# A nanobody against a DUF721 domain, mutation by mutation

The target was a DUF721 domain-containing protein from the Bacteroidota/Chlorobiota group of bacteria. Its binding site was largely helical, with a short loop that offered exposed backbone for hydrogen bonding.

Target sequence: MAKRTQRYKKVLQIDKILGDVVENIVDKKKSPLLRIEMAWNNALSSAIAKNCTPERFRRGVLTVKCTNSIWKSEMLFYKDELIERINKELGEELIKDIFFV

Starting nanobody (VHH, 126 residues): QVQLQESGGGLVQAGGSLTLSCAVSGLVSTVRTTGWFRQAPGKEREFVAAIDLKVDYTYYTDSVKGRFTISRDNAKNTVFLQMNSLKPEDTAVYYCAAAPRMLLYSEPPPRDFDYWGQGTQVTVSS

Co-folded model of the target and the binder:
Amino acid sequence: MAKRTQRYKKVLQIDKILGDVVENIVDKKKSPLLRIEMAWNNALSSAIAKNCTPERFRRGVLTVKCTNSIWKSEMLFYKDELIERINKELGEELIKDIFFV
Amino acid sequence: QVQLQESGGGLVQAGGSLTLSCAVSGLVSTVRTTGWFRQAPGKEREFVAAIDLKVDYTYYTDSVKGRFTISRDNAKNTVFLQMNSLKPEDTAVYYCAAAPRMLLYSEPPPRDFDYWGQGTQVTVSS
Repeated sequence: MAKRTQRYKKVLQIDKILGDVVENIVDKKKSPLLRIEMAWNNALSSAIAKNCTPERFRRGVLTVKCTNSIWKSEMLFYKDELIERINKELGEELIKDIFFV
Repeated sequence: QVQLQESGGGLVQAGGSLTLSCAVSGLVSTVRTTGWFRQAPGKEREFVAAIDLKVDYTYYTDSVKGRFTISRDNAKNTVFLQMNSLKPEDTAVYYCAAAPRMLLYSEPPPRDFDYWGQGTQVTVSS
């Protein structure tokens, strides 16, 4: 996760004007899913981040894929806490519900 | 109720090693996460390491990664913290802590843990 984040910034650091323009456009037009994925991986424990991955975000509903049914039922139990924490990390009430698959 | 008893603290020279133990008793089947916090004089308790007993995941704060290893012995209901390459900065009272729930966050605060031991002193001399 940290390596991917660093590489993302390095890839977008096309020097000078072009790199800054591309990064600003991506940040302003960044899909909600990318923002949620970054918040998910930053705030949550490594076990959750490794086993439960945001895949889709549509109309306030985040779809999260879990590696197995045990993880799915664990995450469902904590759903409301997860929504609150990730929205706090995002700085807005973006996620209304999570659907675990 | 759950009771935690730490042992293994002491005085050690920098570069040395210690193993802390945390014996868990009482309603041990309700414990999901066991971990360690430490508190240096005048500082707040800080997270050190934890193990999720159901999914066998371990967690470490950055300053101890590669030096400390948390492990468990289910037959004895005991969690261990192996501390290697000790530094004077590791000097603190080390507390065992336990919770009936999984770790949700990357740096859990002390309030996320329900049960606490009395602490064991670790002193690392230079």

All structures and binding effects described here were computed, and none was measured. Numbering runs sequentially along each chain and follows no antibody scheme.

In the starting model, the binder's third complementarity-determining region (CDR3) hydrogen-bonded through its backbone to target Ala43 and Ser45, and set Met102 among target Ile48, Trp71, Met75 and Tyr78. Tyr57 and Tyr59 of CDR2 lay against target Ala47, while binder Arg32 and Lys54 formed salt bridges with target Glu74. Each round mutated the best design so far, called the reference, and was judged against it.

## CDR3 along the target's loop

Round 1 evaluated leucine 104 to isoleucine, and the result was a looser predicted binder than the reference. Binder Leu104 had shared a backbone hydrogen bond with target Ser45 and rested against Tyr78 and Glu81. Isoleucine kept the bond and the Tyr78 contact but traded target Glu81 for Ile48, and binder Tyr105 lost touch with target Leu44. Isoleucine branches closer to the backbone than leucine, which may have unsettled the local fit.

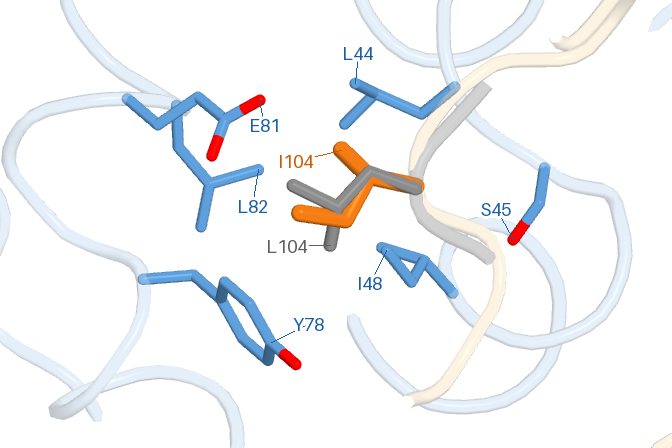
Leucine 104 to isoleucine, with the old side chain in gray, the new in orange, and target residues including Ser45, Ile48, Tyr78 and Glu81 in blue. Each close-up shows one of several predicted models, with close polar atoms joined by dashes; the description keeps to bonds found in a majority of the models.

Round 2 changed leucine 104 to proline, and in silico affinity declined steeply. The variant could not be placed reliably on the target, so its contacts were unknown. Proline lacks an amide hydrogen and restricts backbone shape, and either property could have disrupted the pairing with target Ser45.

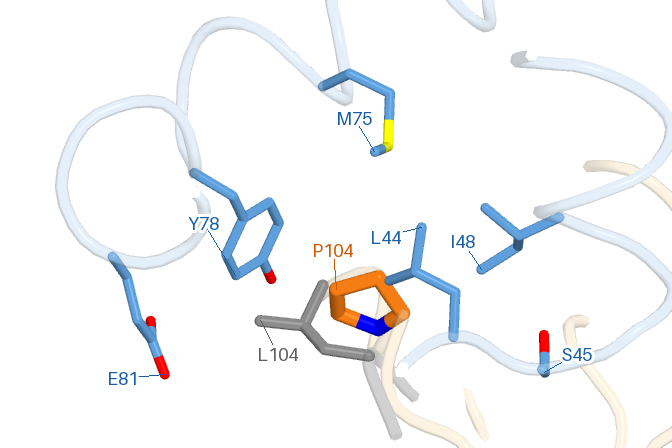
Leucine 104 to proline, shown with target Ser45, Ile48, Tyr78 and Glu81.

Once round 3 put glutamine in place of leucine 103, predicted affinity was lower. The backbone of binder Leu103 had hydrogen-bonded to target Ser45, whereas glutamine only grazed Ser45 and Ile48. A new contact between binder Lys54 and target Glu74 did not compensate. Although the lost bond belonged to the backbone, the leucine side chain probably helped to position it.

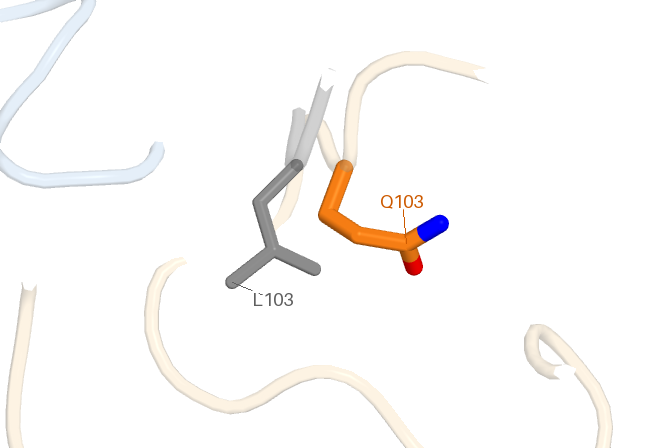
Leucine 103 to glutamine, with no target residue near enough to be drawn.

Round 4 combined methionine 102 to isoleucine, leucine 104 to valine and serine 106 to asparagine, which the prediction showed as a large loss for binding. No trustworthy arrangement of the complex emerged. The original residues had covered the target's hydrophobic patch and paired with its backbone at Ser45 and Ala43. Shorter, beta-branched side chains at 102 and 104 may have fitted poorly, but no single mutation could be blamed. The starting design remained the reference.

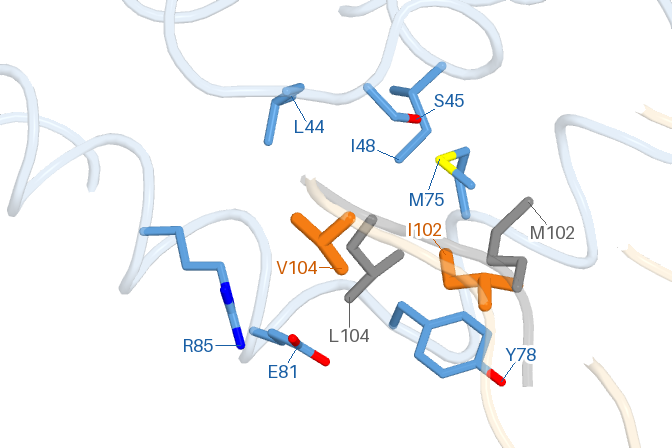
Methionine 102 to isoleucine and leucine 104 to valine, among target Ser45, Ile48, Met75 and Tyr78.

## CDR2 and CDR3 on either side of target Ser45

When the binder acquired tyrosine 59 to valine and proline 100 to leucine in round 5, the modelled complex was more stable. Binder Tyr59 had leaned on target Ser45 and Ala47, while valine scarcely reached Ser45. Position 100 had no lasting target contact before or after. Nearby, binder Arg101 gained a salt bridge with target Glu81, which binder Leu104 stopped touching. Removing the proline may have let CDR3 settle differently, though this round could not separate the mutations. Both entered the new reference.

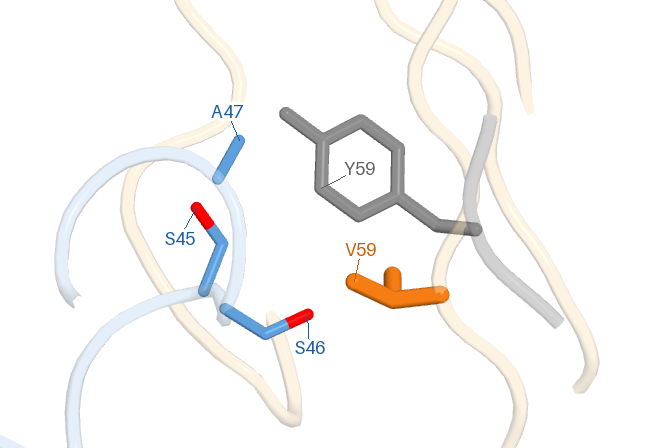
Tyrosine 59 to valine, beside target Ser45, Ser46 and Ala47.

Round 6 evaluated leucine 103 to isoleucine with leucine 104 to isoleucine, and the variant was predicted to bind more loosely than the reference. Position 103 again lost its hydrogen bond to target Ser45, although Ile104 kept its predecessor's contacts and added target Leu82. Binder Tyr57 shifted from target Ser46 toward Ile48 and Trp71. Extra hydrophobic contact apparently could not make up for a poorer fit along the target's loop.

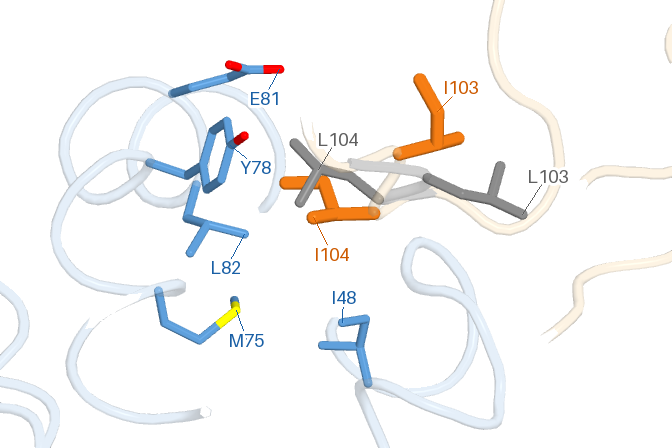
Leucines 103 and 104 to isoleucine, with target Ile48, Tyr78 and Leu82.

In round 7, tyrosine 57 to phenylalanine improved the computed affinity. In the reference, binder Tyr57 had hydrogen-bonded to target Ser46 and lain against Ser46 and Ala47. Phenylalanine kept only the Ala47 contact, while binder Met102 regained contact with target Ile48. The hydroxyl's bond may have been worth little here, since surface hydrogen bonds compete with water. Phe57 was carried forward with Val59 and Leu100.

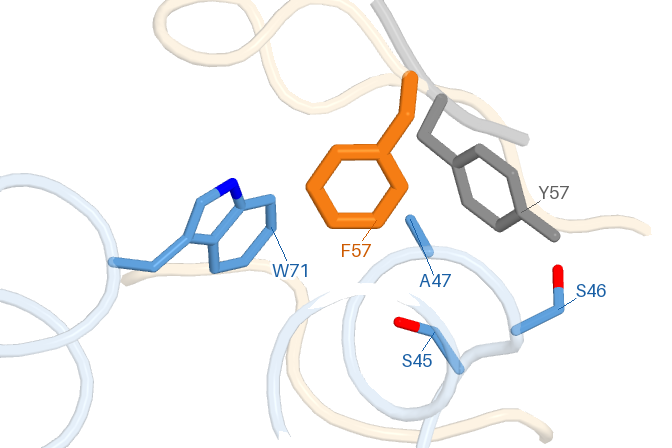
Tyrosine 57 to phenylalanine, near target Ser46, Ala47 and Trp71.

Once round 8 introduced serine 106 to alanine, expected affinity was lower. The serine hydroxyl had bonded to the backbone of target Asn42 and Ala43, and alanine retained only the main-chain pairing with Ala43. Binder Arg101 also lost contact with target Tyr78, as did binder Met102 with target Ile48. These losses seemingly outweighed any relief as binder Asp112 moved away from the like charge of target Glu81.

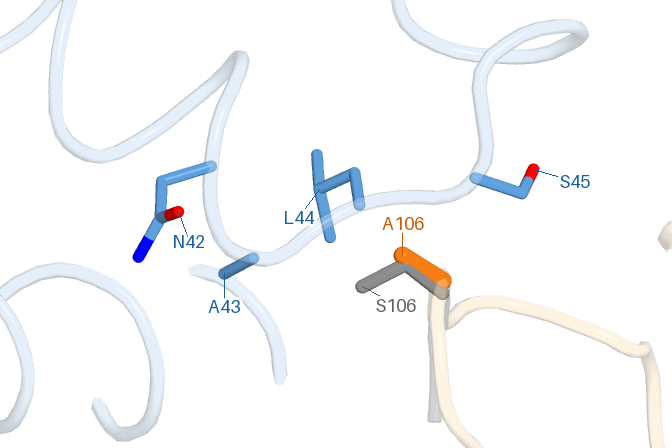
Serine 106 to alanine, next to target Asn42, Ala43 and Leu44.

Round 9 reverted valine 59 to tyrosine, which amounted to a predicted loss for binding. The ring recovered its contacts with target Ser45 and Ala47, binder Phe57 reached target Ser46 and Lys50, and binder Leu104 touched target Glu81 again. However, the side chain of binder Ser106 lost its bond to target Ala43, a possible cost. Valine was thus favored alongside Phe57, even though it touched less of the target.

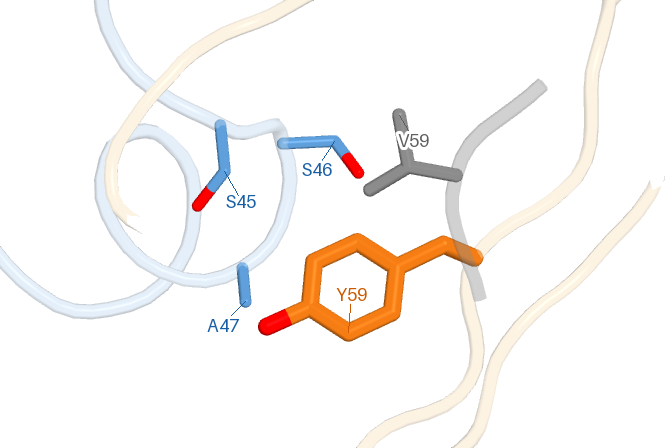
Valine 59 to tyrosine, with target Ser45, Ser46 and Ala47.

With both valine 59 to tyrosine and serine 106 to alanine in round 10, the complex was predicted to be less stable. Binder Tyr59, Phe57 and Leu104 made the same gains as in round 9, but Ala106 had no hydroxyl to offer target Asn42 and Ala43. Each mutation had been unfavorable alone, and combining them brought no rescue.

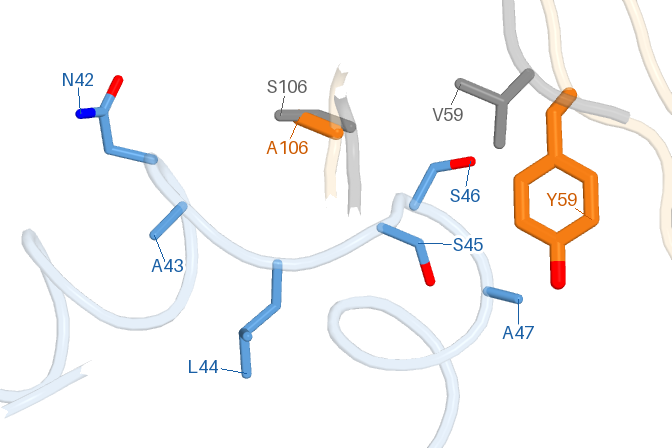
Serine 106 to alanine and valine 59 to tyrosine, along the target from Asn42 to Ala47.

Round 11 evaluated threonine 30 to isoleucine together with valine 59 to tyrosine and serine 106 to alanine, and gave a looser binder in the model. Position 30, in CDR1, made no persistent target contact as either residue. Binder Tyr59 rested on target Ala47, and the side-chain hydrogen bonds from position 106 were again missing. The round 7 design stayed the reference.

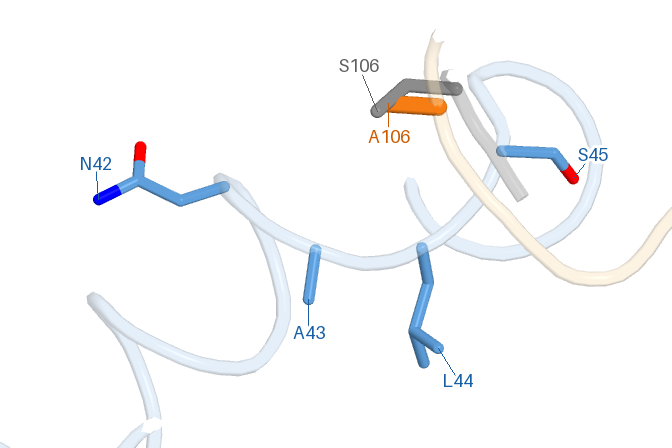
Serine 106 to alanine, facing target Asn42 through Ser45.

Round 12 brought phenylalanine 57 to tyrosine, valine 59 to tyrosine and proline 108 to isoleucine, and in silico affinity improved over the reference. Binder Tyr57 recovered its hydrogen bond to target Ser46, and both tyrosines met target Ala47. Binder Lys54, Met102 and Leu104 gained contact with target Glu74, Met75 and Glu81, respectively. The hydroxyl of binder Ser106 let go of target Ala43, so that bond was not essential.

Position 108 had no stable target contact in either form. Since the other mutations merely restored starting residues, an indirect effect of Ile108 on CDR3 shape was plausible, but it was never tested alone. All three were carried forward.

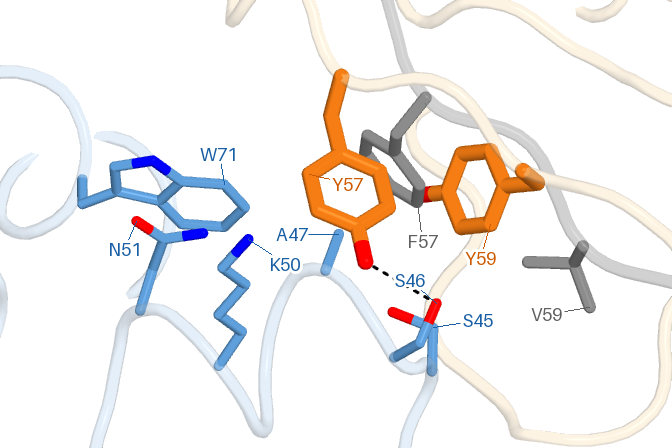
Phenylalanine 57 to tyrosine and valine 59 to tyrosine, near target Ser46, Ala47, Lys50 and Trp71.

## The polar rim and the flanks of CDR3

Once round 13 changed serine 106 to lysine, predicted affinity was essentially unchanged. Lysine kept the main-chain pairing with target Ala43, lay against Asn42, and bonded to the backbone of target Asn41 instead of Asn42. Set beside the alanine result, this suggested that a side-chain hydrogen-bond donor mattered more than size. The reference kept serine.

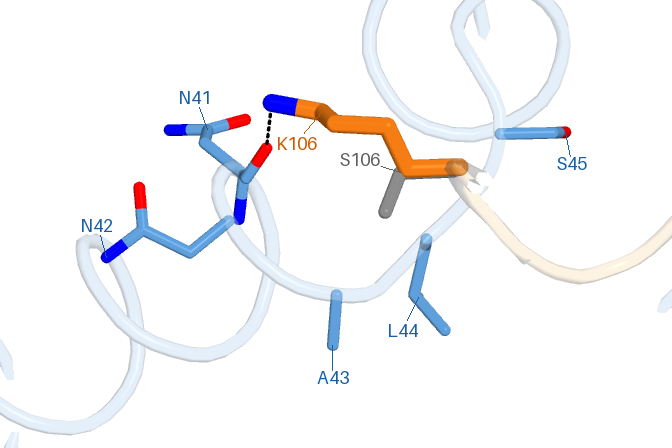
Serine 106 to lysine, beside target Asn41, Asn42 and Ala43.

Round 14, arginine 32 to proline, was close to a non-event for predicted binding. This CDR1 position lost its salt bridge with target Glu74 and made no regular contact in its place. Binder Lys54 sat less snugly against Glu74 but kept its own salt bridge, which may have made the arginine dispensable. The mutation was not adopted.

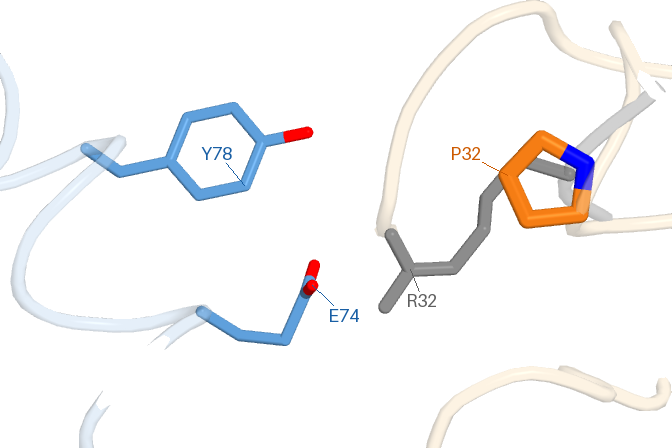
Arginine 32 to proline, with target Glu74 and Tyr78.

When the binder acquired tyrosine 59 to arginine, arginine 101 to serine and leucine 104 to methionine in round 15, the modelled complex was far less stable. Binder Arg59 gave up target Ala47 and only brushed Ser45. Binder Ser101 lost the salt bridge to target Glu81 and hardly reached Tyr78. Binder Met104 kept its backbone bond but exchanged target Glu81 for Leu82. The hydrogen bonds from binder Tyr57 and Leu103 to target Ser46 and Ser45 also disappeared. With such widespread changes, the loss could not be assigned to one mutation.

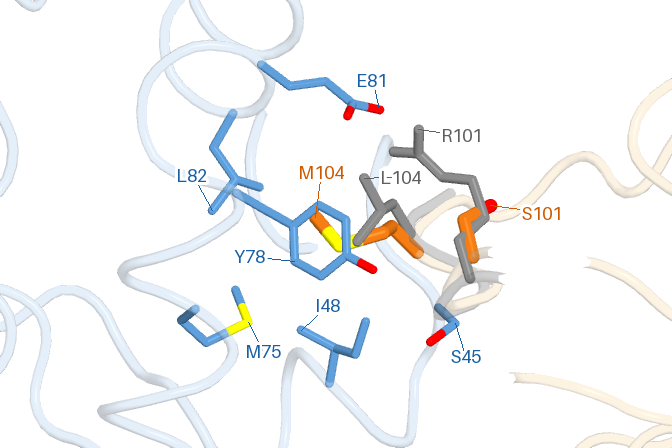
Leucine 104 to methionine and arginine 101 to serine, near target Tyr78, Glu81 and Leu82.

Round 16 evaluated proline 109 to leucine, and the variant was predicted to bind about as tightly as the reference. Neither residue at this CDR3 position engaged the target consistently. Replacing a proline was evidently no general recipe for improvement, and the reference kept Pro109.

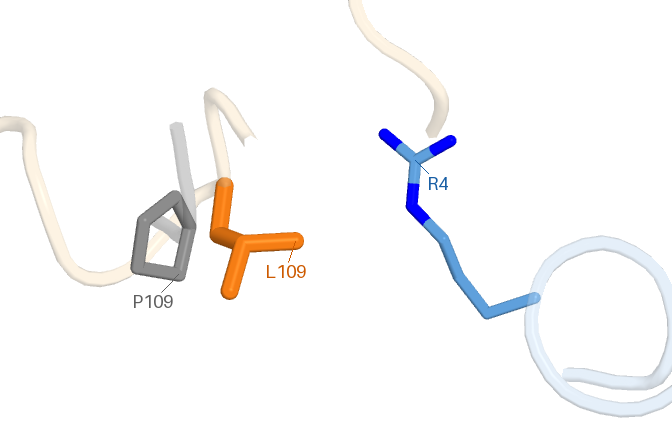
Proline 109 to leucine, with target Arg4.

## The interface as a whole

The best design overall came from round 12: QVQLQESGGGLVQAGGSLTLSCAVSGLVSTVRTTGWFRQAPGKEREFVAAIDLKVDYTYYTDSVKGRFTISRDNAKNTVFLQMNSLKPEDTAVYYCAAALRMLLYSEIPPRDFDYWGQGTQVTVSS

Its modelled interface was a confident one, and it was predicted to bind far better than the starting nanobody. Yet it differed only by proline 100 to leucine and proline 108 to isoleucine. Neither position held a steady target contact, so the pair probably acted through the conformation of CDR3.

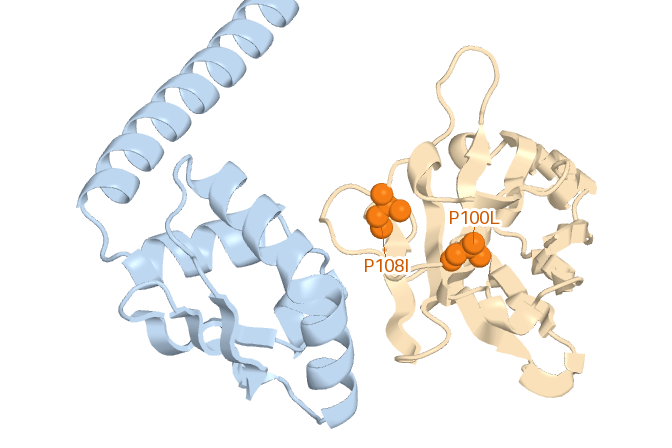
The whole final complex, with the target in pale blue, the binder in pale orange and the side chains that differ from the start as orange spheres.

The predictions favored a binder whose CDR3 backbone bonded to target Ser45 through positions 103 and 104, and to target Ala43 through 106. Leucine was the best residue tried at 103 and 104, and 106 did best with a donor such as serine or lysine. In the favored design, binder Met102 and Val55 covered the hydrophobic patch around target Trp71, binder Tyr105 lay against target Leu44 and Arg85, and the positive charges of binder Lys54 and Arg101 met target Glu74 and Glu81. None of those binder residues was mutated alone, whereas Arg32 proved replaceable.

In CDR2, the predictions favored designs with an aromatic ring at 57 against target Ala47, while the better residue at 59 seemed to depend on the rest of the sequence. They also favored Leu100 and Ile108 together over the original prolines. They argued against proline or beta-branched residues at 104, glutamine at 103, alanine at 106, and changing several of CDR3's contact residues at once.